# Mutating a minibinder against a YHS domain-containing protein

The target is a YHS domain-containing protein.

Target sequence: MARIKSTGKKLTLMAALLGTSFSLMAADIDMSVDDNDLAIKGYDPVAYFTDQGAVQGNPQFSATYKNAIYHFASGENRDQFKADPQAFAPQYGGYCAFGVAMGKKFETDPQAWKIEDGKLYLNLDKTVQQRWLEDTQGFIQDANTNWTSIKTVAADKL

Starting binder: QKKMYRFSPDQLERYNALFAGPPPNIPGYDPDNPKSMSEETKKALRAYMQETYDKLMREFEEEDKQ

Backbone model:
């Protein structure tokens, strides 16, 4: 009888703490975001596919995916992303594709983009991208192998 | 609490300068025609880039500790 009363109150407090902790950890590790949890420096992930270019998003059109914040050039693009975020989100959580092939998590330049086999890849800058393009499929294969092991590892541990 | 490794401006300049030029003599390396390179040449290129990258990052990580 006394055991049930104590467990009930502590379980309520633990549930609230667990919910908070879970959200923070997911955003920081899996996704390449700035200090405000903004992905791709505010560029529209859908526009790469629809406009074939890097298009700055607008904060009034936003959505979250894996606790990262995305901006869009239009409500239509935001709604399209929300219906299928995996189709538009950059590979490797938006980290540099060359970096992931090397086992590291680097920031990216939204202008250094490539769609390969229907998937969006970002790189640190255009200089790194030019090297990545010399064997795109080979670097993608290496990055896919590495991603399974580094996905949940903080960048400063790699 | 680093979310990603971020190069200092000096480190980024050195990183890009290292990768801006042609690699050492790799048989069949042709940066003007990457699609024409053999799988053997591409594998050698990736191995060279990995080794070069690892050396540079060891230097940067040591610098970051000082």
């Amino acid at each position: 009888m006394a055991r049930i009363k104590s467990t009930g109150k502590k379980l309520t407090l633990m549930a609230a703490l667990l919910g908070t902790s879970f959200s923070l950890m997911a955003a920081d590790i899996d996704m390449s975001v700035d200090d405000n949890d903004l992905a791709i420096k505010g560029y529209d992930p859908v526009a790469y596919f629809t406009d074939q270019g890097a298009v700055q998003g607008n904060p009034q059109f936003s959505a979250t995916y894996k606790n990262a914040i995305y901006h869009f050039a239009s409500g239509e693009n935001r709604d399209q992303f929300k219906a299928d975020p995996q189709a538009f989100a950059p590979q490797y959580g938006g980290y540099c594709a060359f970096g992931v092939a090397m086992g590291k998590k680097f920031e990216t330049d939204p202008q250094a983009w490539k769609i390969e086999d229907g998937k969006l890849y970002l790189n640190l800058d255009k200089t790194v991208q030019q090297r990545w393009l010399e064997d795109t499929q080979g670097f993608i294969q290496d990055a896919n192998t590495n991603w399974t092991s580094i996905k949940t590892v903080a960048a400063d541990k790699l | 609490q680093k979310k990603m490794y971020r190069f200092s401006p000096d480190q980024l300049e050195r990183y890009n300068a290292l990768f801006a030029g042609p690699p050492p003599n790799i048989p069949g390396y042709d940066p003007d025609n990457p699609k024409s390179m053999s799988e053997e040449t591409k594998k050698a290129l990736r191995a060279y880039m990995q080794e070069t990258y690892d050396k540079l990052m060891r230097e940067f990580e040591e610098e970051d500790k000082q």

All structures here are computed models, and all binding outcomes are predictions rather than measurements.

## Trial 1: K2H

Binder Lys2, in the N-terminal loop, rests against target Asp156. With histidine, predicted binding is unchanged. His2 only grazes target Val33, suggesting that the lysine side chain contributes little. The starting design remains the parent, the sequence on which mutations are made.

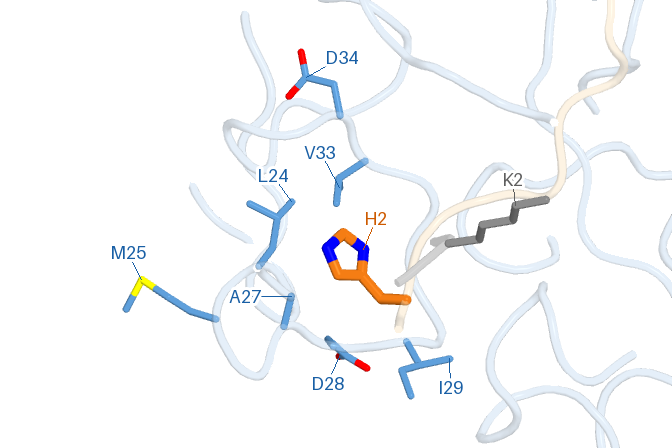
K2H near target Asp28 and Val33, with the old side chain overlaid in gray, the new one orange and target residues blue. Dashes in these pictures mark polar contacts in a single prediction; the text follows the consensus of the predictions, so the two can differ.

## Trial 2: K3R

Binder Lys3 makes a backbone hydrogen bond to target Tyr95. With arginine, predicted affinity is much higher, and this variant becomes the parent. Arg3 keeps that bond, adds hydrogen bonds to the backbone of target Ala27, Asp28 and Met31, and lies against Ala27, Ile29, Val33 and Tyr95. Its guanidinium group can probably bridge several carbonyls more readily than lysine's amine.

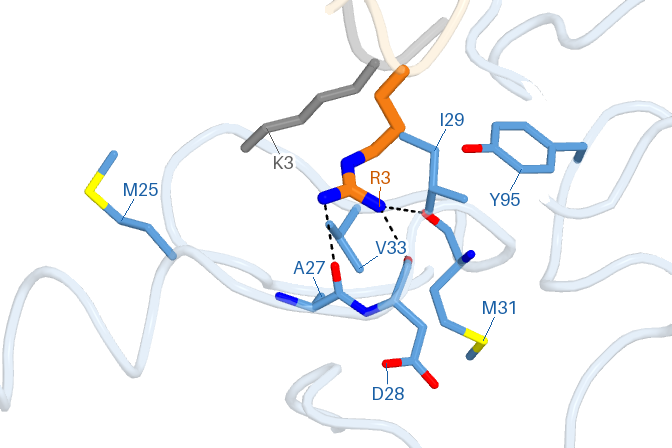
K3R beside target Ala27, Asp28, Met31 and Tyr95.

## Trial 3: P31K

Binder Pro31, in a loop, brushes target Glu134. Lysine leaves predicted affinity about the same and is not kept. It too only brushes Glu134, forming no salt bridge despite its opposite charge.

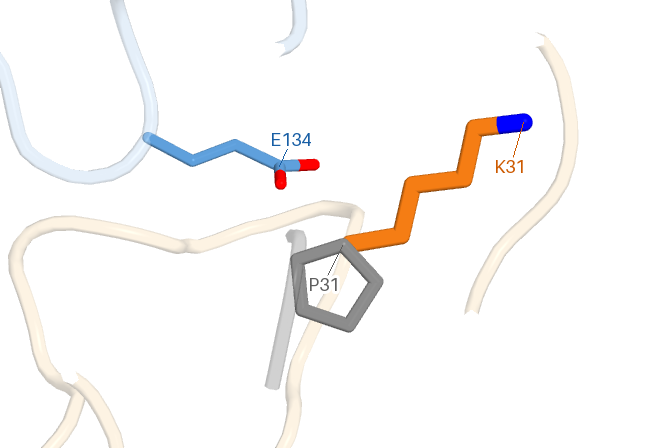
P31K near target Glu134.

## Trial 4: R3F

Phenylalanine replaces binder Arg3, which bonds to the backbone of target Ala27, Asp28 and Met31. The variant is predicted to bind worse. The binder shifts, and Phe3 merely skims target Glu107, probably because its ring cannot supply those hydrogen bonds.

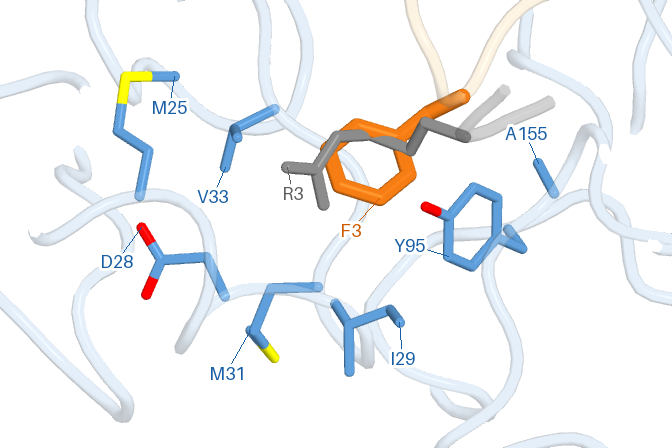
R3F with target Asp28, Met31 and Tyr95.

## Trial 5: M4A+N16R+Y29L

Binder Met4 touches target Ser32, Tyr95 and Glu107; binder Asn16 hydrogen-bonds to target Asp125, and binder Tyr29 to target Arg131 and Glu134. The triple mutation is computed to be strongly unfavorable. Ala4 still touches the target and Arg16 forms a salt bridge with target Asp125, but Leu29 has no lasting contact. Losing the tyrosine's bonds may matter, although the three effects cannot be separated.

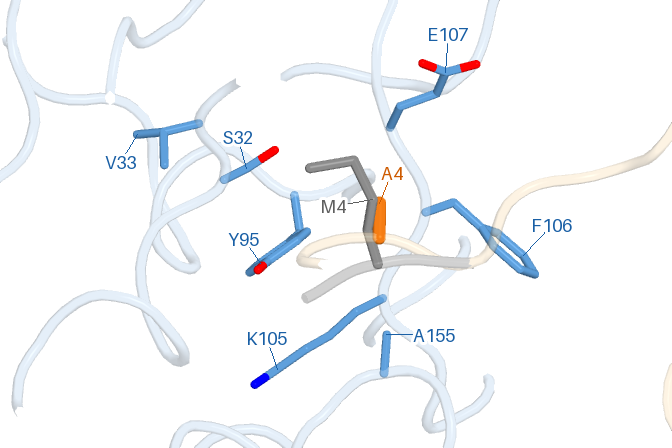
M4A among target Ser32, Tyr95, Phe106 and Glu107.

## Trial 6: F7V

Binder Phe7, a loop residue, lies against target Phe106 and Leu124. With valine, predicted binding is reduced. Val7 hardly reaches target Phe106 and Glu107, and seems too short to cover the hydrophobic patch.

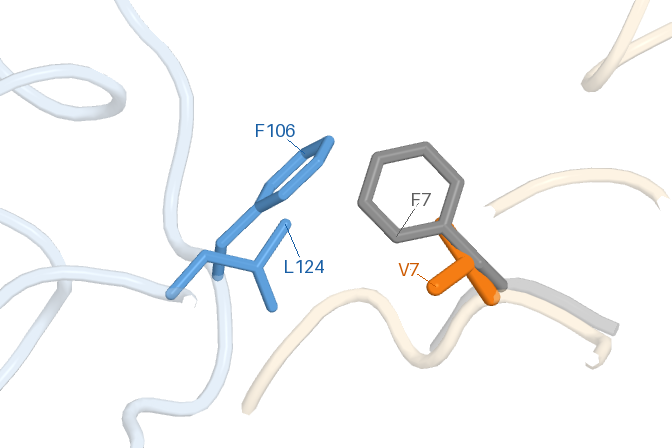
F7V beside target Phe106 and Leu124.

## Trial 7: R3L

Leucine replaces binder Arg3, which combines hydrogen bonds with packing against target Ile29, Val33 and Tyr95. The variant comes out behind in the prediction. Leu3 touches target Glu107 instead, and binder Lys2 and Tyr5 lose their backbone bonds to the target. Hydrophobic packing alone appears insufficient here.

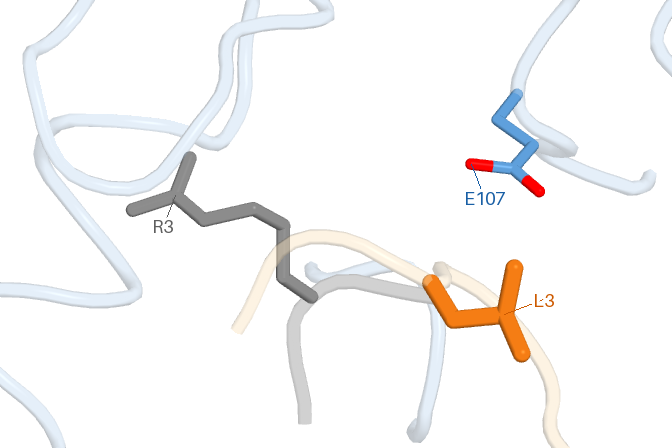
R3L overlaid near target Glu107.

## Trial 8: R3W

Tryptophan takes the place of binder Arg3, next to target Asp28 and Met31. Predicted affinity is much lower. Trp3 finds no stable partner; its bulky indole presumably cannot reproduce arginine's hydrogen bonds.

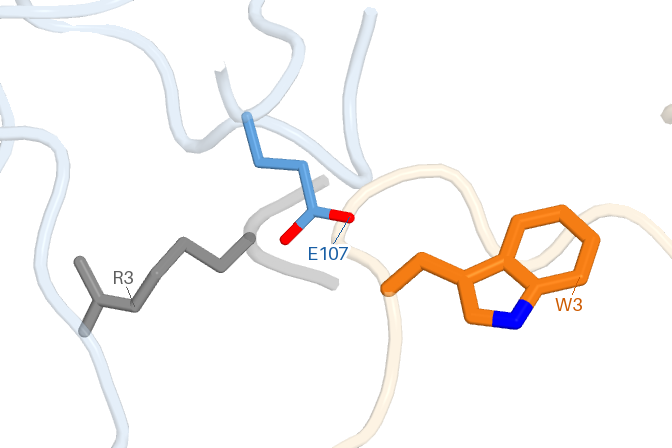
R3W overlaid near target Glu107.

## Trial 9: Q50V

Binder Gln50, in the second helix, leans on target Met102. With valine, predicted binding is greatly improved, and Q50V joins the parent. Val50 touches the same methionine, while binder Arg46 gains a hydrogen bond to the backbone of target Gly138 and binder Tyr29 loses its hydrogen bonds. A compact nonpolar side chain probably suits methionine better than a polar amide does.

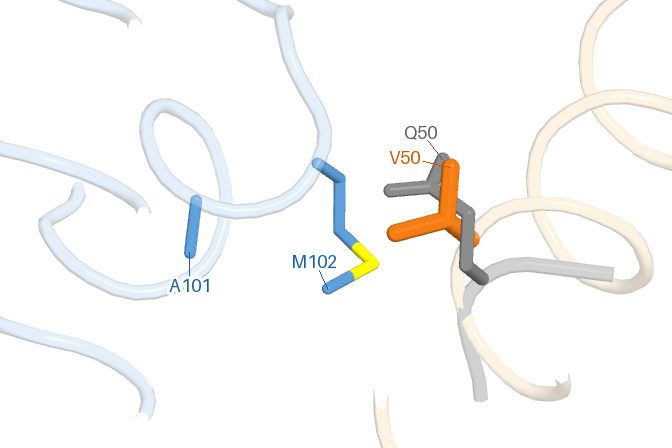
Q50V beside target Ala101 and Met102.

## Trial 10: R3F

In the Val50 parent, phenylalanine again replaces binder Arg3, here bonded to the backbone of target Asp28 and Met31. The variant is predicted to bind far worse. It yields no reliable model of the complex, so its contacts cannot be interpreted.

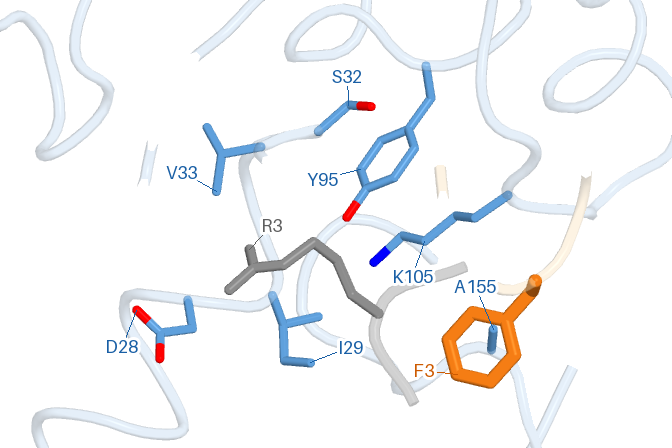
R3F laid onto the parent's pose, near target Asp28, Val33 and Tyr95.

## Trial 11: R46I

Binder Arg46, in the second helix, forms salt bridges with target Asp135 and Asp142. Isoleucine is computed to be highly unfavorable. The binder's placement becomes uncertain, but removing the charge that pairs with both aspartates is a plausible cause.

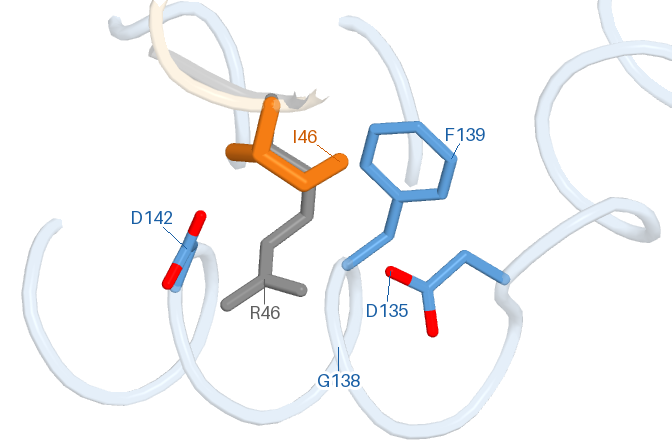
R46I laid onto the parent's pose, near target Asp135 and Asp142.

## Trial 12: Y15L+A44K+Y53F

Binder Tyr15 touches target Phe98, Phe106 and Val128, binder Tyr53 touches target Phe98 and Met102, and binder Ala44 has no lasting contact. Predicted binding is essentially unchanged, and the parent stays. Leu15 makes only glancing contacts, Lys44 makes none that persist, and Phe53 adds target Phe106. Losses and gains may cancel.

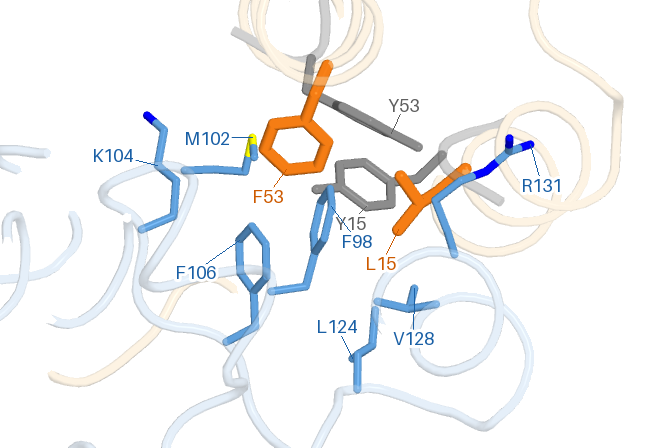
Y53F and Y15L among target Phe98, Met102, Phe106 and Val128.

## Trial 13: V50I

Isoleucine adds one carbon to binder Val50, which sits against target Met102. Predicted affinity is lower. Ile50 loses that contact and only grazes target Asp142, suggesting that size matters here as well as hydrophobicity.

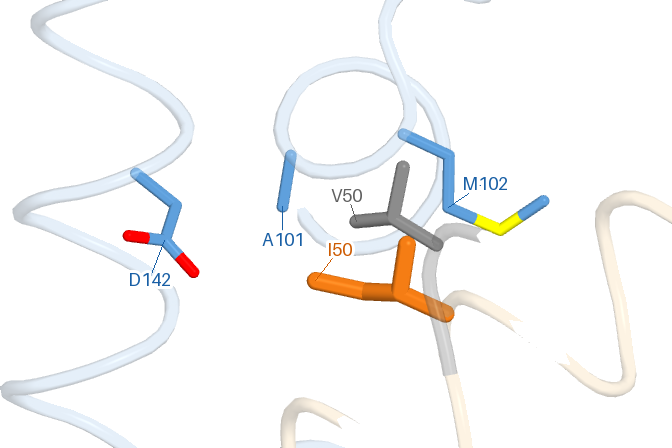
V50I with target Ala101, Met102 and Asp142.

## Trial 14: R3K+M49R+D54T

Binder Arg3 bonds to target Asp28 and Met31, binder Met49 touches target Met102, Arg131 and Phe139, and binder Asp54 pairs with target Lys104. The variant comes out level in the prediction and is not kept. In a shifted pose, Lys3 has no stable contact and Thr54 skims target Met102, while Arg49 forms a salt bridge with target Glu134 near the like-charged Arg131. That bridge may offset the loss of Arg3, though no mutation is isolated.

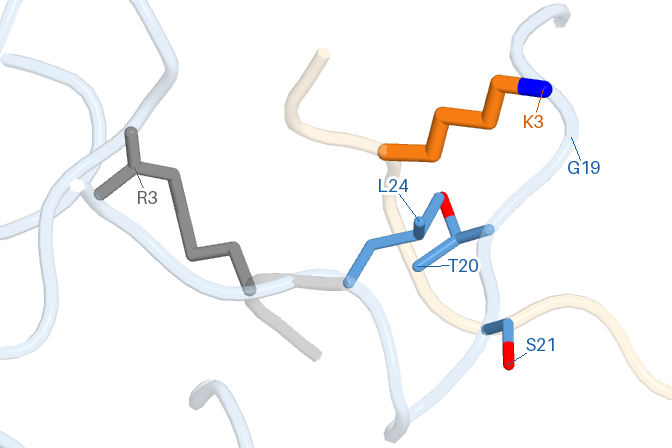
R3K overlaid near target Gly19, Thr20, Ser21 and Leu24.

## Trial 15: G21A

Binder Gly21, in a loop, has no persistent target contact in this parent. Alanine is computed to be neutral, and the parent stays. Ala21 also makes no lasting contact, so its methyl group seems merely tolerated.

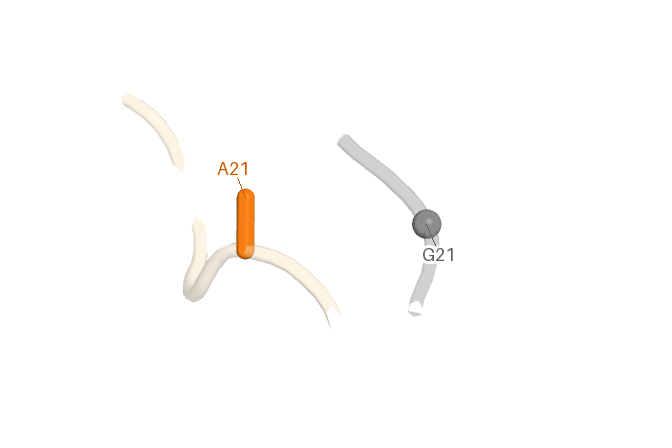
G21A overlaid, with no target residue close enough to draw.

## Trial 16: G21A+D30N+Y53H

Binder Gly21 and Asp30 lack stable target contacts, while binder Tyr53 meets target Phe98 and Met102. The variant comes out ahead in the prediction, and all three mutations enter the parent. His53 lies against target Met102 and Phe106, Ala21 brushes target Arg131, and Asn30 stays uninvolved. Binder Tyr29 regains its hydrogen bonds to target Arg131 and Glu134. Since G21A alone is neutral, the gain probably requires D30N, Y53H or both.

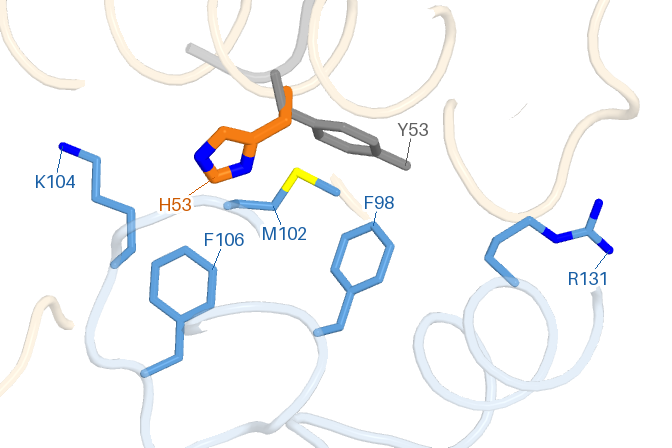
Y53H among target Phe98, Met102 and Phe106.

## Trial 17: R46N

Asparagine replaces binder Arg46, which bridges target Asp135 and Asp142. Predicted binding is sharply reduced. Asn46 hydrogen-bonds to target Asp135 and touches Phe139, but both salt bridges disappear. Taken with R46I, this suggests that the site needs positive charge and reach.

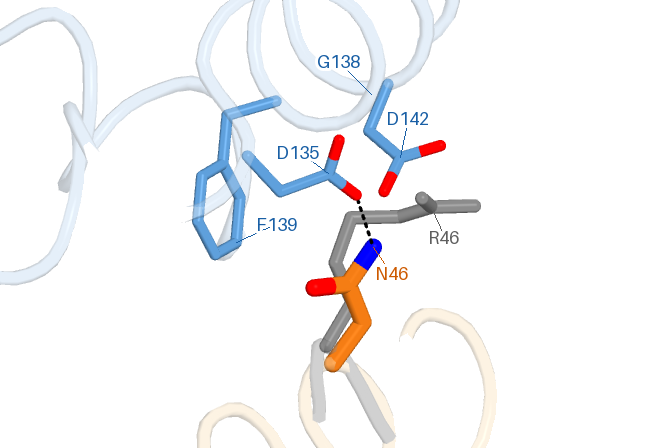
R46N beside target Asp135, Phe139 and Asp142.

## Trial 18: Y15F

Binder Tyr15, in the first helix, rests on target Leu124 and Val128. With phenylalanine, predicted affinity is about the same, and the parent stays. Phe15 keeps both contacts and adds target Phe106, so the hydroxyl appears dispensable.

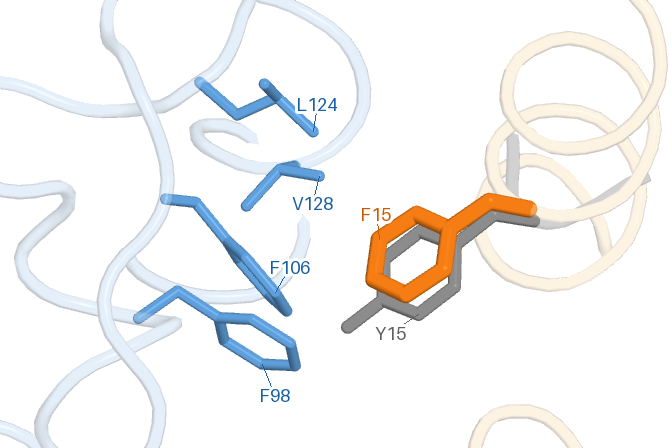
Y15F among target Phe106, Leu124 and Val128.

## The design with K3R+G21A+D30N+Q50V+Y53H

The variant from trial 16 ranks best overall and is predicted to bind far better than the starting design, with a confidently modeled interface.

Final binder: QKRMYRFSPDQLERYNALFAAPPPNIPGYNPDNPKSMSEETKKALRAYMVETHDKLMREFEEEDKQ

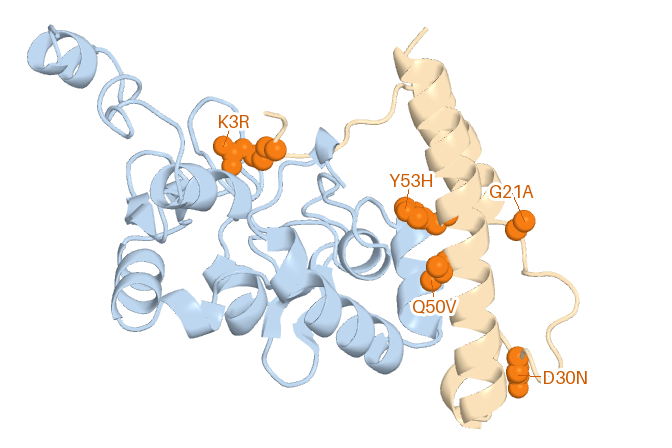
The whole final complex, with the target pale blue, the binder pale orange and side chains that differ from the start as orange spheres.

## What this target wants from a binder

The predictions favor arginine at two binder positions: 3, to hydrogen-bond with the backbone of target Asp28 and Met31, and 46, to pair with target Asp135 and Asp142. They also favor nonpolar side chains of fitting size, with compact Val50 on target Met102 and aromatic Phe7 across target Phe106 and Leu124. Support for binder Met4, Asn16, Tyr29, Asn30 and His53 comes only from combined mutations, while positions 2, 15, 21 and 31 tolerate the replacements tried.

The predictions argue against hydrophobic residues at binder position 3, uncharged ones at 46, a short side chain at 7, and the longer glutamine or isoleucine at 50.